User: The target is a bacterial DUF6036 domain-containing protein: MKLDKDFQDLLSVFNAHNVRYLVVGGMAFSFHAEPRGTKDADVWIEASRENGRAVYQALAEYGAPIAGIDPDEFLDGKTFFQFGVAPNRVDIMQAIEAVEFSEAWPRRQEGRSADGVSFHVISKEDLIVNKSAVGRLQDLADVERLRDFDD
The starting minibinder is: MEELELEFETFRVSEEEDDDGVKRVRFMFEVRIDPDRIVEAELQYNLSTGSYILRLRSPDDDPDADMHDIGREIFDSLEDEFEEAIDEVLRRR

Modelled complex:
């Protein structure tokens, strides 16, 4: 799976800091079904004190300008973070519809980029549940495509 | 949230330069998304690399807020305003 260099660098520091995260959204669709060009990445993190500290430390090492941000904002359920270098964006999500992180995490899949970077991906089954609950036309089309692909 | 009406309420811009000459612009602003709902926002932008971080904080009592969708809408709606403000800062130099 081909990923932008900046996103691969982020995933590498998340892995080095043992961040609990799941790639979701359009990149998860591309992992399970078929390549779909996207510059946006959706990363779902575990909203816990330990993981929030790990995320903060990883972003600081990555070089994100996070001075003045409280690590507890990564678990408060209220703070949205987006970062990147235009046109590429990474959204940090603390929750997604219809799926609980504690249940999705043990079902996670492992991806590997074309350049050899490993990453955690939401399972196909949980992605289907999530997209079905979101319910936009594209999401429902994605659900039908996902059902055509075996793990 | 099919449609958001976004309006800058407060806008503060600061500049920083570290010892290596890397310049950053920090935007502090409030965005009105309803008559009575204000989202506090901070954008930090690295002028040398073009990297940024956008931080949005919803009010405590907004159970319908999907900060993921709201954040994307805010950034997409205000990107031109951010670029114009950056250009104006650069012209003052």
Where do they meet?

Expert: The binder's fifth strand pairs with the target's strand around Phe80 to Gly84. Its side chains reach the target's Pro65 loop and Glu73, while the binder's helix lies near target Phe80, Arg89 and Asp91. All structures and outcomes here are predictions, with no measured affinities behind them. Each trial is compared with the reference, the best design so far.

User: What do binder substitutions Arg24→Phe and Met67→Leu do?

Expert: The score is about level. On the third strand, Phe24 rests on target Ala67, whereas arginine grazed Pro65. In the helix, Leu67 keeps methionine's hydrophobic contact with target Phe80. Binder Ser58 loses its backbone hydrogen bond to target Lys78.

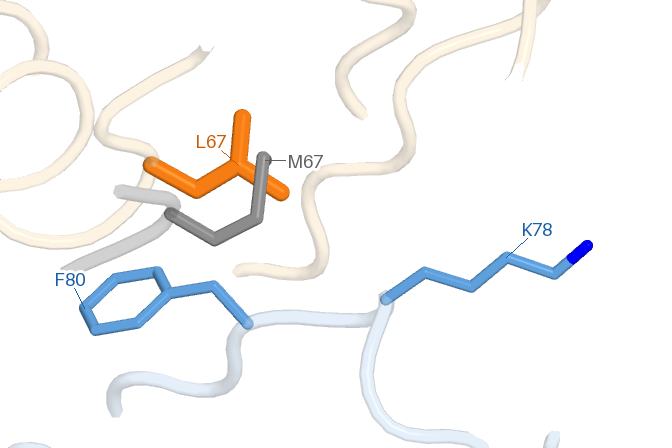
Met67→Leu near target Lys78 and Phe80, with the old side chain gray, the new one orange and target residues blue. Only one of the repeated predictions is pictured each time, with dashes for its possible hydrogen bonds; a bond that most other predictions lack is treated as absent in the text.

User: And Leu54→Ser with Ser58→Gln?

Expert: That pair is inferior by the score. Ser54, on the pairing strand, keeps the backbone bond to target Gln82, but Gln58, in the following loop, loses the one to Lys78. Binder Tyr52 also shifts off target Gln82. Since the Lys78 bond vanished harmlessly before, losing leucine's bulk may matter more, though neither substitution is isolated.

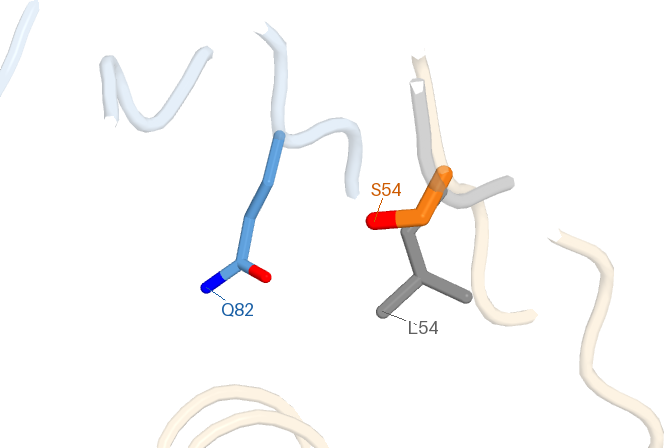
Leu54→Ser beside target Gln82.

User: What about Arg72→Met and Asp76→Ala in the helix?

Expert: Predicted stability hardly moves. Arg72's salt bridges to target Asp42 and Asp91 disappear, as does binder Asp76's to target Arg89. These charge pairs seem dispensable, perhaps because water competes for them.

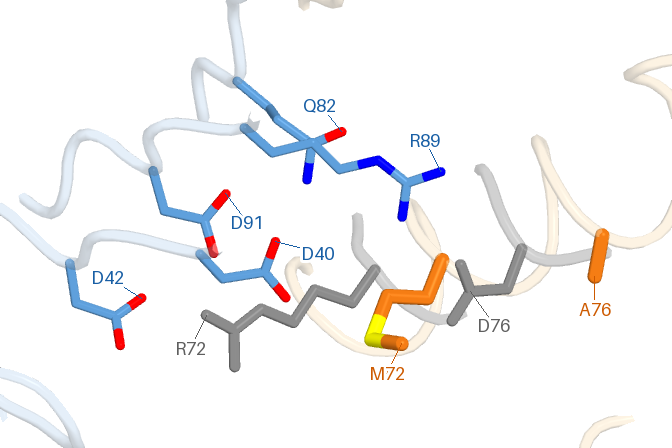
Arg72→Met and Asp76→Ala near target Asp42, Arg89 and Asp91.

User: Arg26→Glu and Asp60→Glu?

Expert: They score much like the reference. Position 26, on the third strand, has no steady target contact either way. In the loop, the longer Glu60 only brushes target Lys78, giving up aspartate's salt bridge at no evident cost.

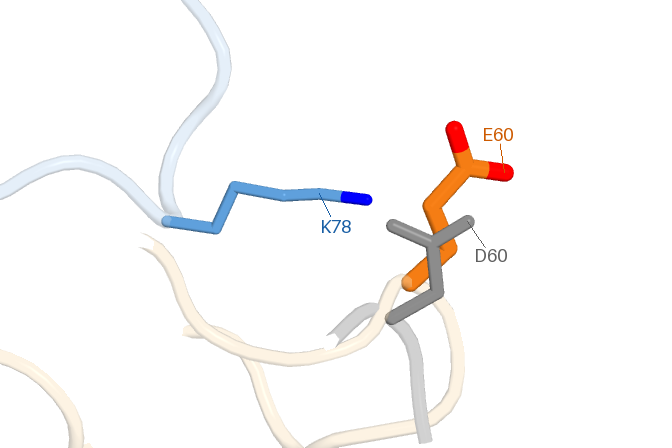
Asp60→Glu beside target Lys78.

User: How do Arg24→His and Phe75→Ile fare?

Expert: The result is a tie. His24 sits more closely against target Pro65, while the smaller Ile75 loses the ring's helix-side packing on Arg89, only skimming it and Gln82.

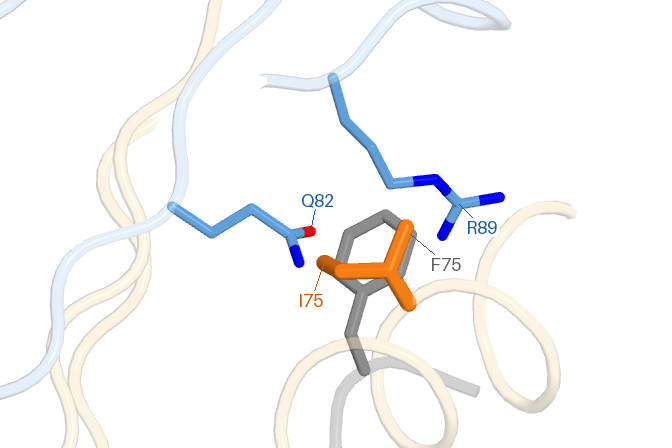
Phe75→Ile near target Gln82 and Arg89.

User: Leu56→Phe and Arg57→Tyr, on the pairing strand?

Expert: There is no clear change in score. Phe56 preserves the backbone bond and packing with target Phe80. Tyr57 lies against target Thr79, giving up arginine's hydrogen bond to it and salt bridges to Glu73 and Asp76. Removing a positive charge near target Lys78 may compensate.

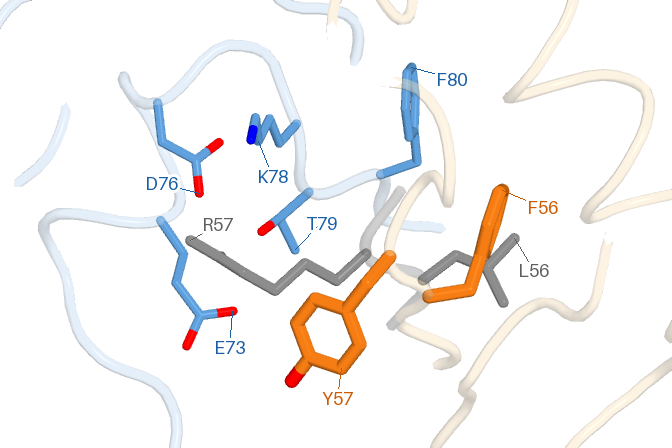
Leu56→Phe and Arg57→Tyr with target Glu73, Asp76, Lys78, Thr79 and Phe80.

User: Gln44→Ile with Met67→Arg?

Expert: The complex is predicted to be about as stable. On the fourth strand, Ile44 trades contact with target Pro65 and a hydrogen bond to Ala67's backbone for hydrophobic packing on Ile69. Arg67 largely withdraws from target Phe80.

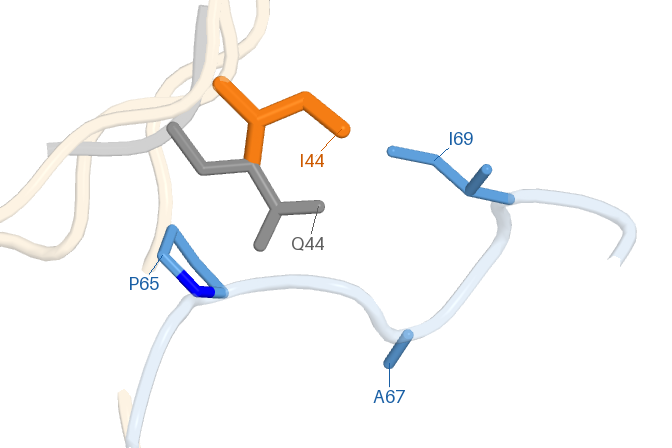
Gln44→Ile near target Pro65, Ala67 and Ile69.

User: Tyr52→Trp and Leu56→Val?

Expert: The score is essentially unchanged. The larger Trp52 leaves target Gln82 and spreads onto Val85, Ala86 and Arg89, retaining its backbone bond to Gly84. Val56 still bonds to and packs against target Phe80.

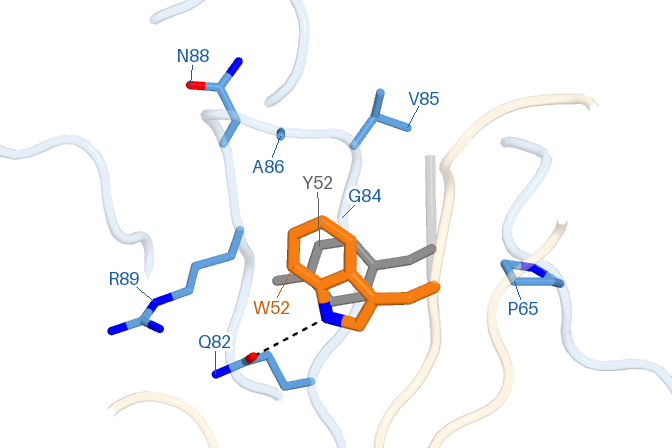
Tyr52→Trp near target Gln82, Gly84, Val85, Ala86 and Arg89.

User: Leu54→Phe and Leu56→Asn?

Expert: These come out even with the reference. Phe54 adds packing on target Phe80, which binder Met67 leaves. Even polar Asn56 keeps leucine's contacts with that ring, suggesting that the backbone bond matters more there than the side chain.

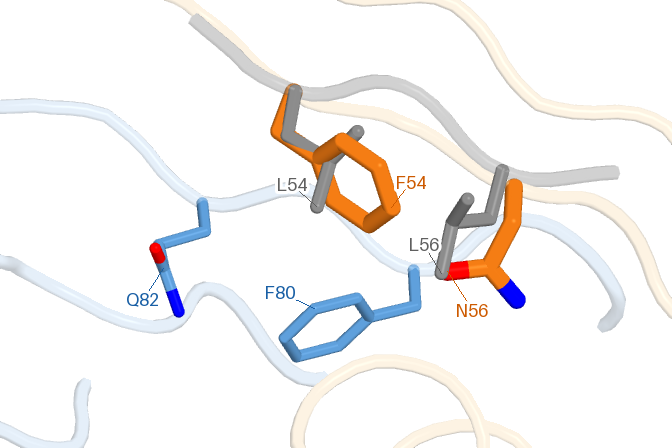
Leu54→Phe and Leu56→Asn beside target Phe80 and Gln82.

User: Arg26→Val and Gly71→Ser?

Expert: The predicted effect is neutral. Val26 stays clear of the target. In the helix, where glycine scarcely reached target Phe80, Ser71 packs against it and hydrogen-bonds to Gln82, without evident reward.

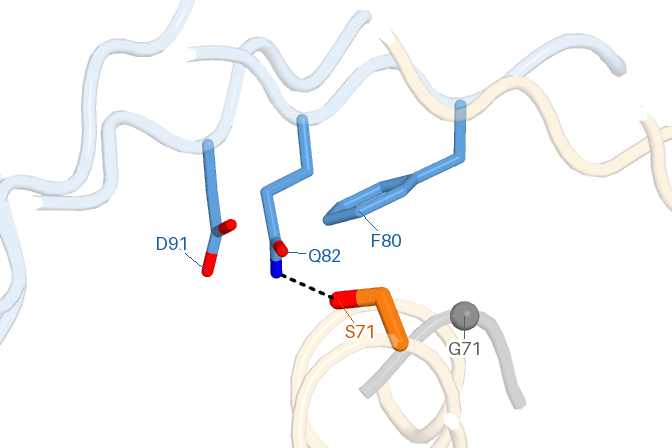
Gly71→Ser near target Phe80 and Gln82.

User: Asp60→Ala and Phe75→Val?

Expert: Little separates this from the reference by the score. Ala60 cannot form the salt bridge to target Lys78, and Val75 contacts Gln82 instead of Arg89. Neither original contact looks essential.

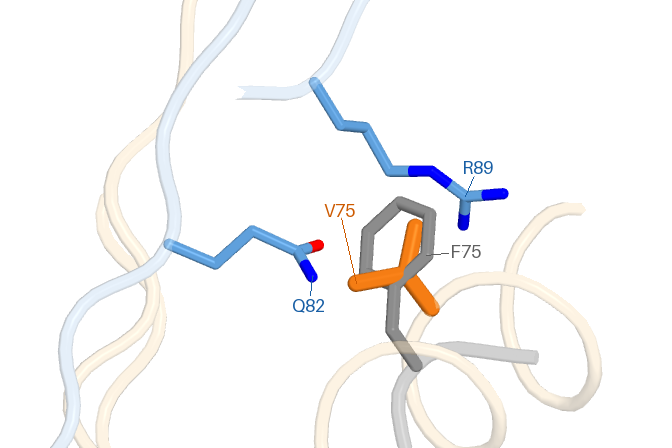
Phe75→Val near target Gln82 and Arg89.

User: Tyr52→Phe with Leu54→Phe?

Expert: Predicted stability holds steady. Lacking the hydroxyl, Phe52 loses its hydrogen bond to target Gln82, but keeps its packing and adds Val85. Phe54 covers target Phe80 and Gln82, and both backbone bonds persist.

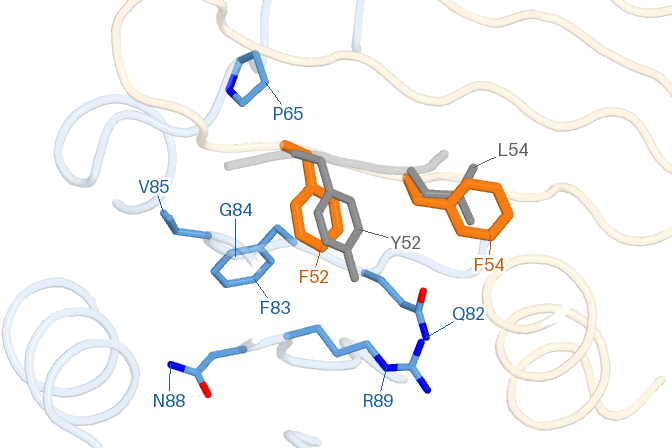
Tyr52→Phe and Leu54→Phe along target Gln82 to Val85.

User: Arg55→Tyr and Arg57→Asp?

Expert: The design is inferior by the score, and its placement is too uncertain to read contacts from. Both strand arginines formed salt bridges with target Glu73, and Arg57 with Asp76 too. Removing both and putting an acid near this acidic patch plausibly causes repulsion.

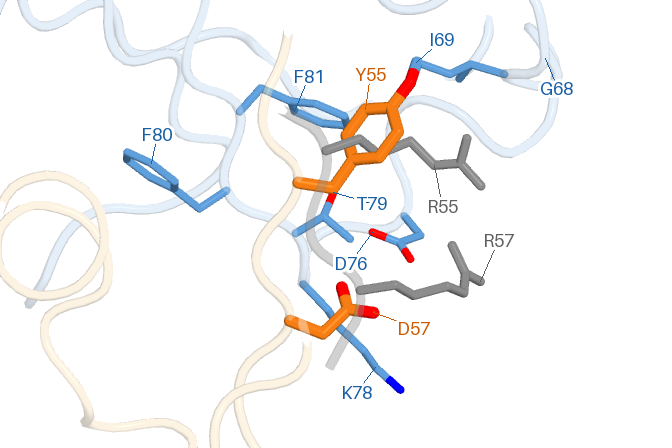
Arg55→Tyr and Arg57→Asp near target Asp76, Thr79 and Phe81.

User: Glu42→Arg and Ile53→Phe?

Expert: Together they are predicted to stabilize the complex, and this becomes the reference. On the fourth strand, Arg42 lies against target Ile69, where glutamate had no steady contact. Phe53 keeps isoleucine's contacts with target Pro65, Ile69, Phe81 and Phe83 and adds Ala64 and Ile66, although binder Gln44 loses its bond to target Ala67. The ring may fill this hydrophobic pocket better, but either substitution could be responsible.

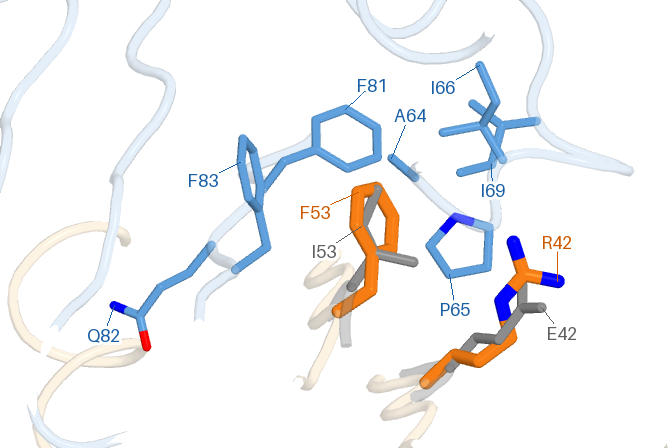
Glu42→Arg and Ile53→Phe with target Ala64, Pro65, Ile66, Ile69, Phe81 and Phe83.

User: Arg42→Asn and Arg55→Thr?

Expert: They are predicted to destabilize the complex greatly, so both arginines stay. Both shorter side chains lose target Ile69. Thr55 still touches Phe81, but target Glu73 loses its salt bridges to both binder positions 55 and 57. Arginine's long hydrocarbon stem and charged tip probably suit this mixed hydrophobic and acidic surface.

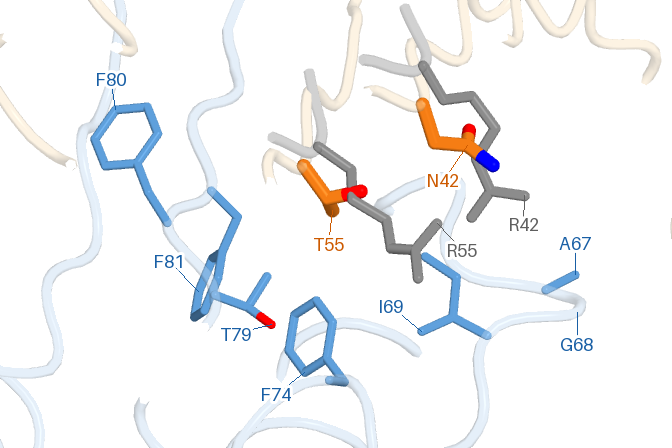
Arg42→Asn and Arg55→Thr near target Ile69 and Phe81.

User: Thr49→Ser and Ala65→Leu, both in loops?

Expert: This version is superior by the score and takes over as the reference. Ser49 only grazes target Val85, as threonine did, and binder position 65 has no steady target contact either way. Binder Asp76 loses its salt bridge to target Arg89. The contacts do not explain the gain.

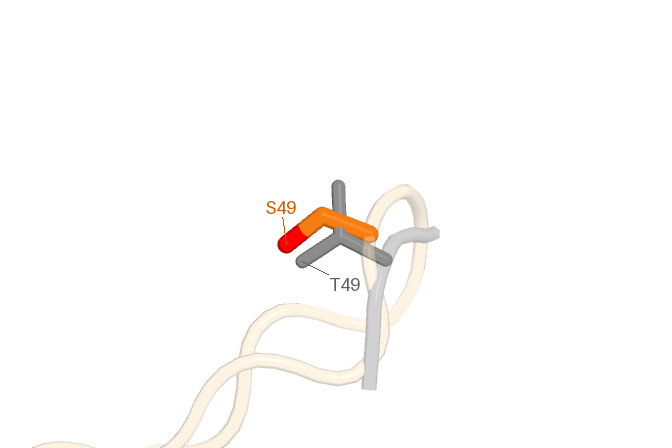
Thr49→Ser, with no target residue close enough to be drawn.

User: His68→Ala and Phe75→Leu in the helix?

Expert: A more stable complex is predicted, and both are carried forward. Ala68 packs on target Phe80, giving up histidine's contact with Met93 and hydrogen bond to Asp91. Leu75 leaves target Arg89 and just brushes Gln82. Elsewhere, binder Arg24 gains a hydrogen bond to target Gly63's backbone, while binder Asp69 loses its salt bridge to target Arg136. Less bulk may let the helix settle better, though shrinking position 75 brought no gain in other pairings.

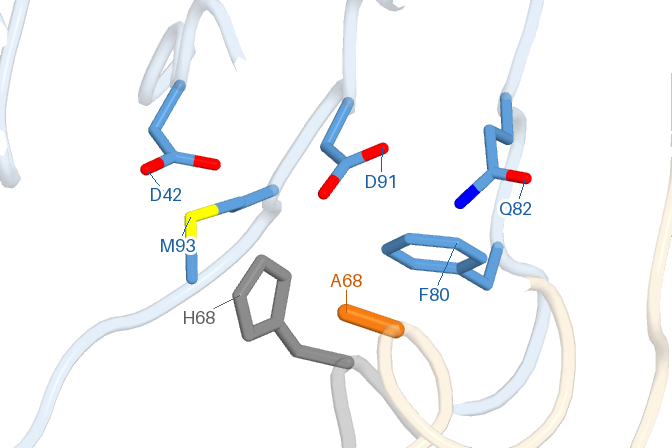
His68→Ala near target Phe80, Asp91 and Met93.

User: Which design is best overall?

Expert: The one carrying Glu42→Arg, Thr49→Ser, Ile53→Phe, Ala65→Leu, His68→Ala and Phe75→Leu. It is far superior to the start by the score, and its interface is confidently predicted: MEELELEFETFRVSEEEDDDGVKRVRFMFEVRIDPDRIVEARLQYNLSSGSYFLRLRSPDDDPDLDMADIGREILDSLEDEFEEAIDEVLRRR

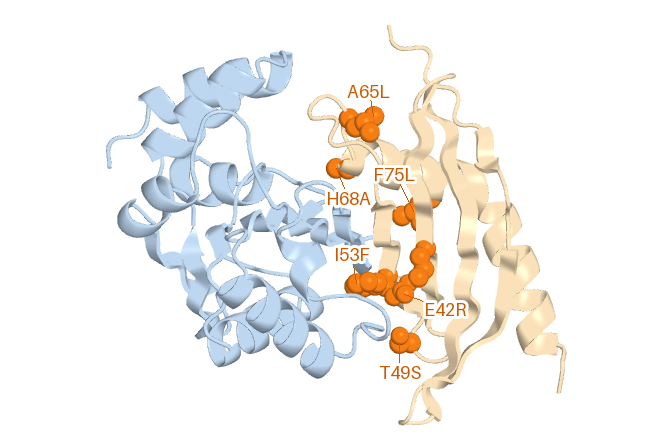
The whole final complex, with the target pale blue, the binder pale orange and side chains that differ from the start as orange spheres.

User: What does this target want from a binder?

Expert: The predictions favor a strand whose backbone pairs with target Phe80, Gln82 and Gly84 through binder positions 56, 54 and 52. Aromatic residues suit 52, leucine or phenylalanine suits 54, and 56 is permissive. They favor phenylalanine at 53, in the pocket lined by target Pro65, Ile69, Phe81 and Phe83, and arginines at 42 and 55 to cover target Ile69, with Arg55 also reaching Glu73. On the helix, alanine at 68 with leucine at 75 does well, and the salt bridges appear optional.

They disfavor shortening the arginines at 42 and 55 together, replacing Arg55 while putting an acid at 57, and pairing serine at 54 with glutamine at 58. Because the substitutions come in pairs, each position's individual role remains an inference.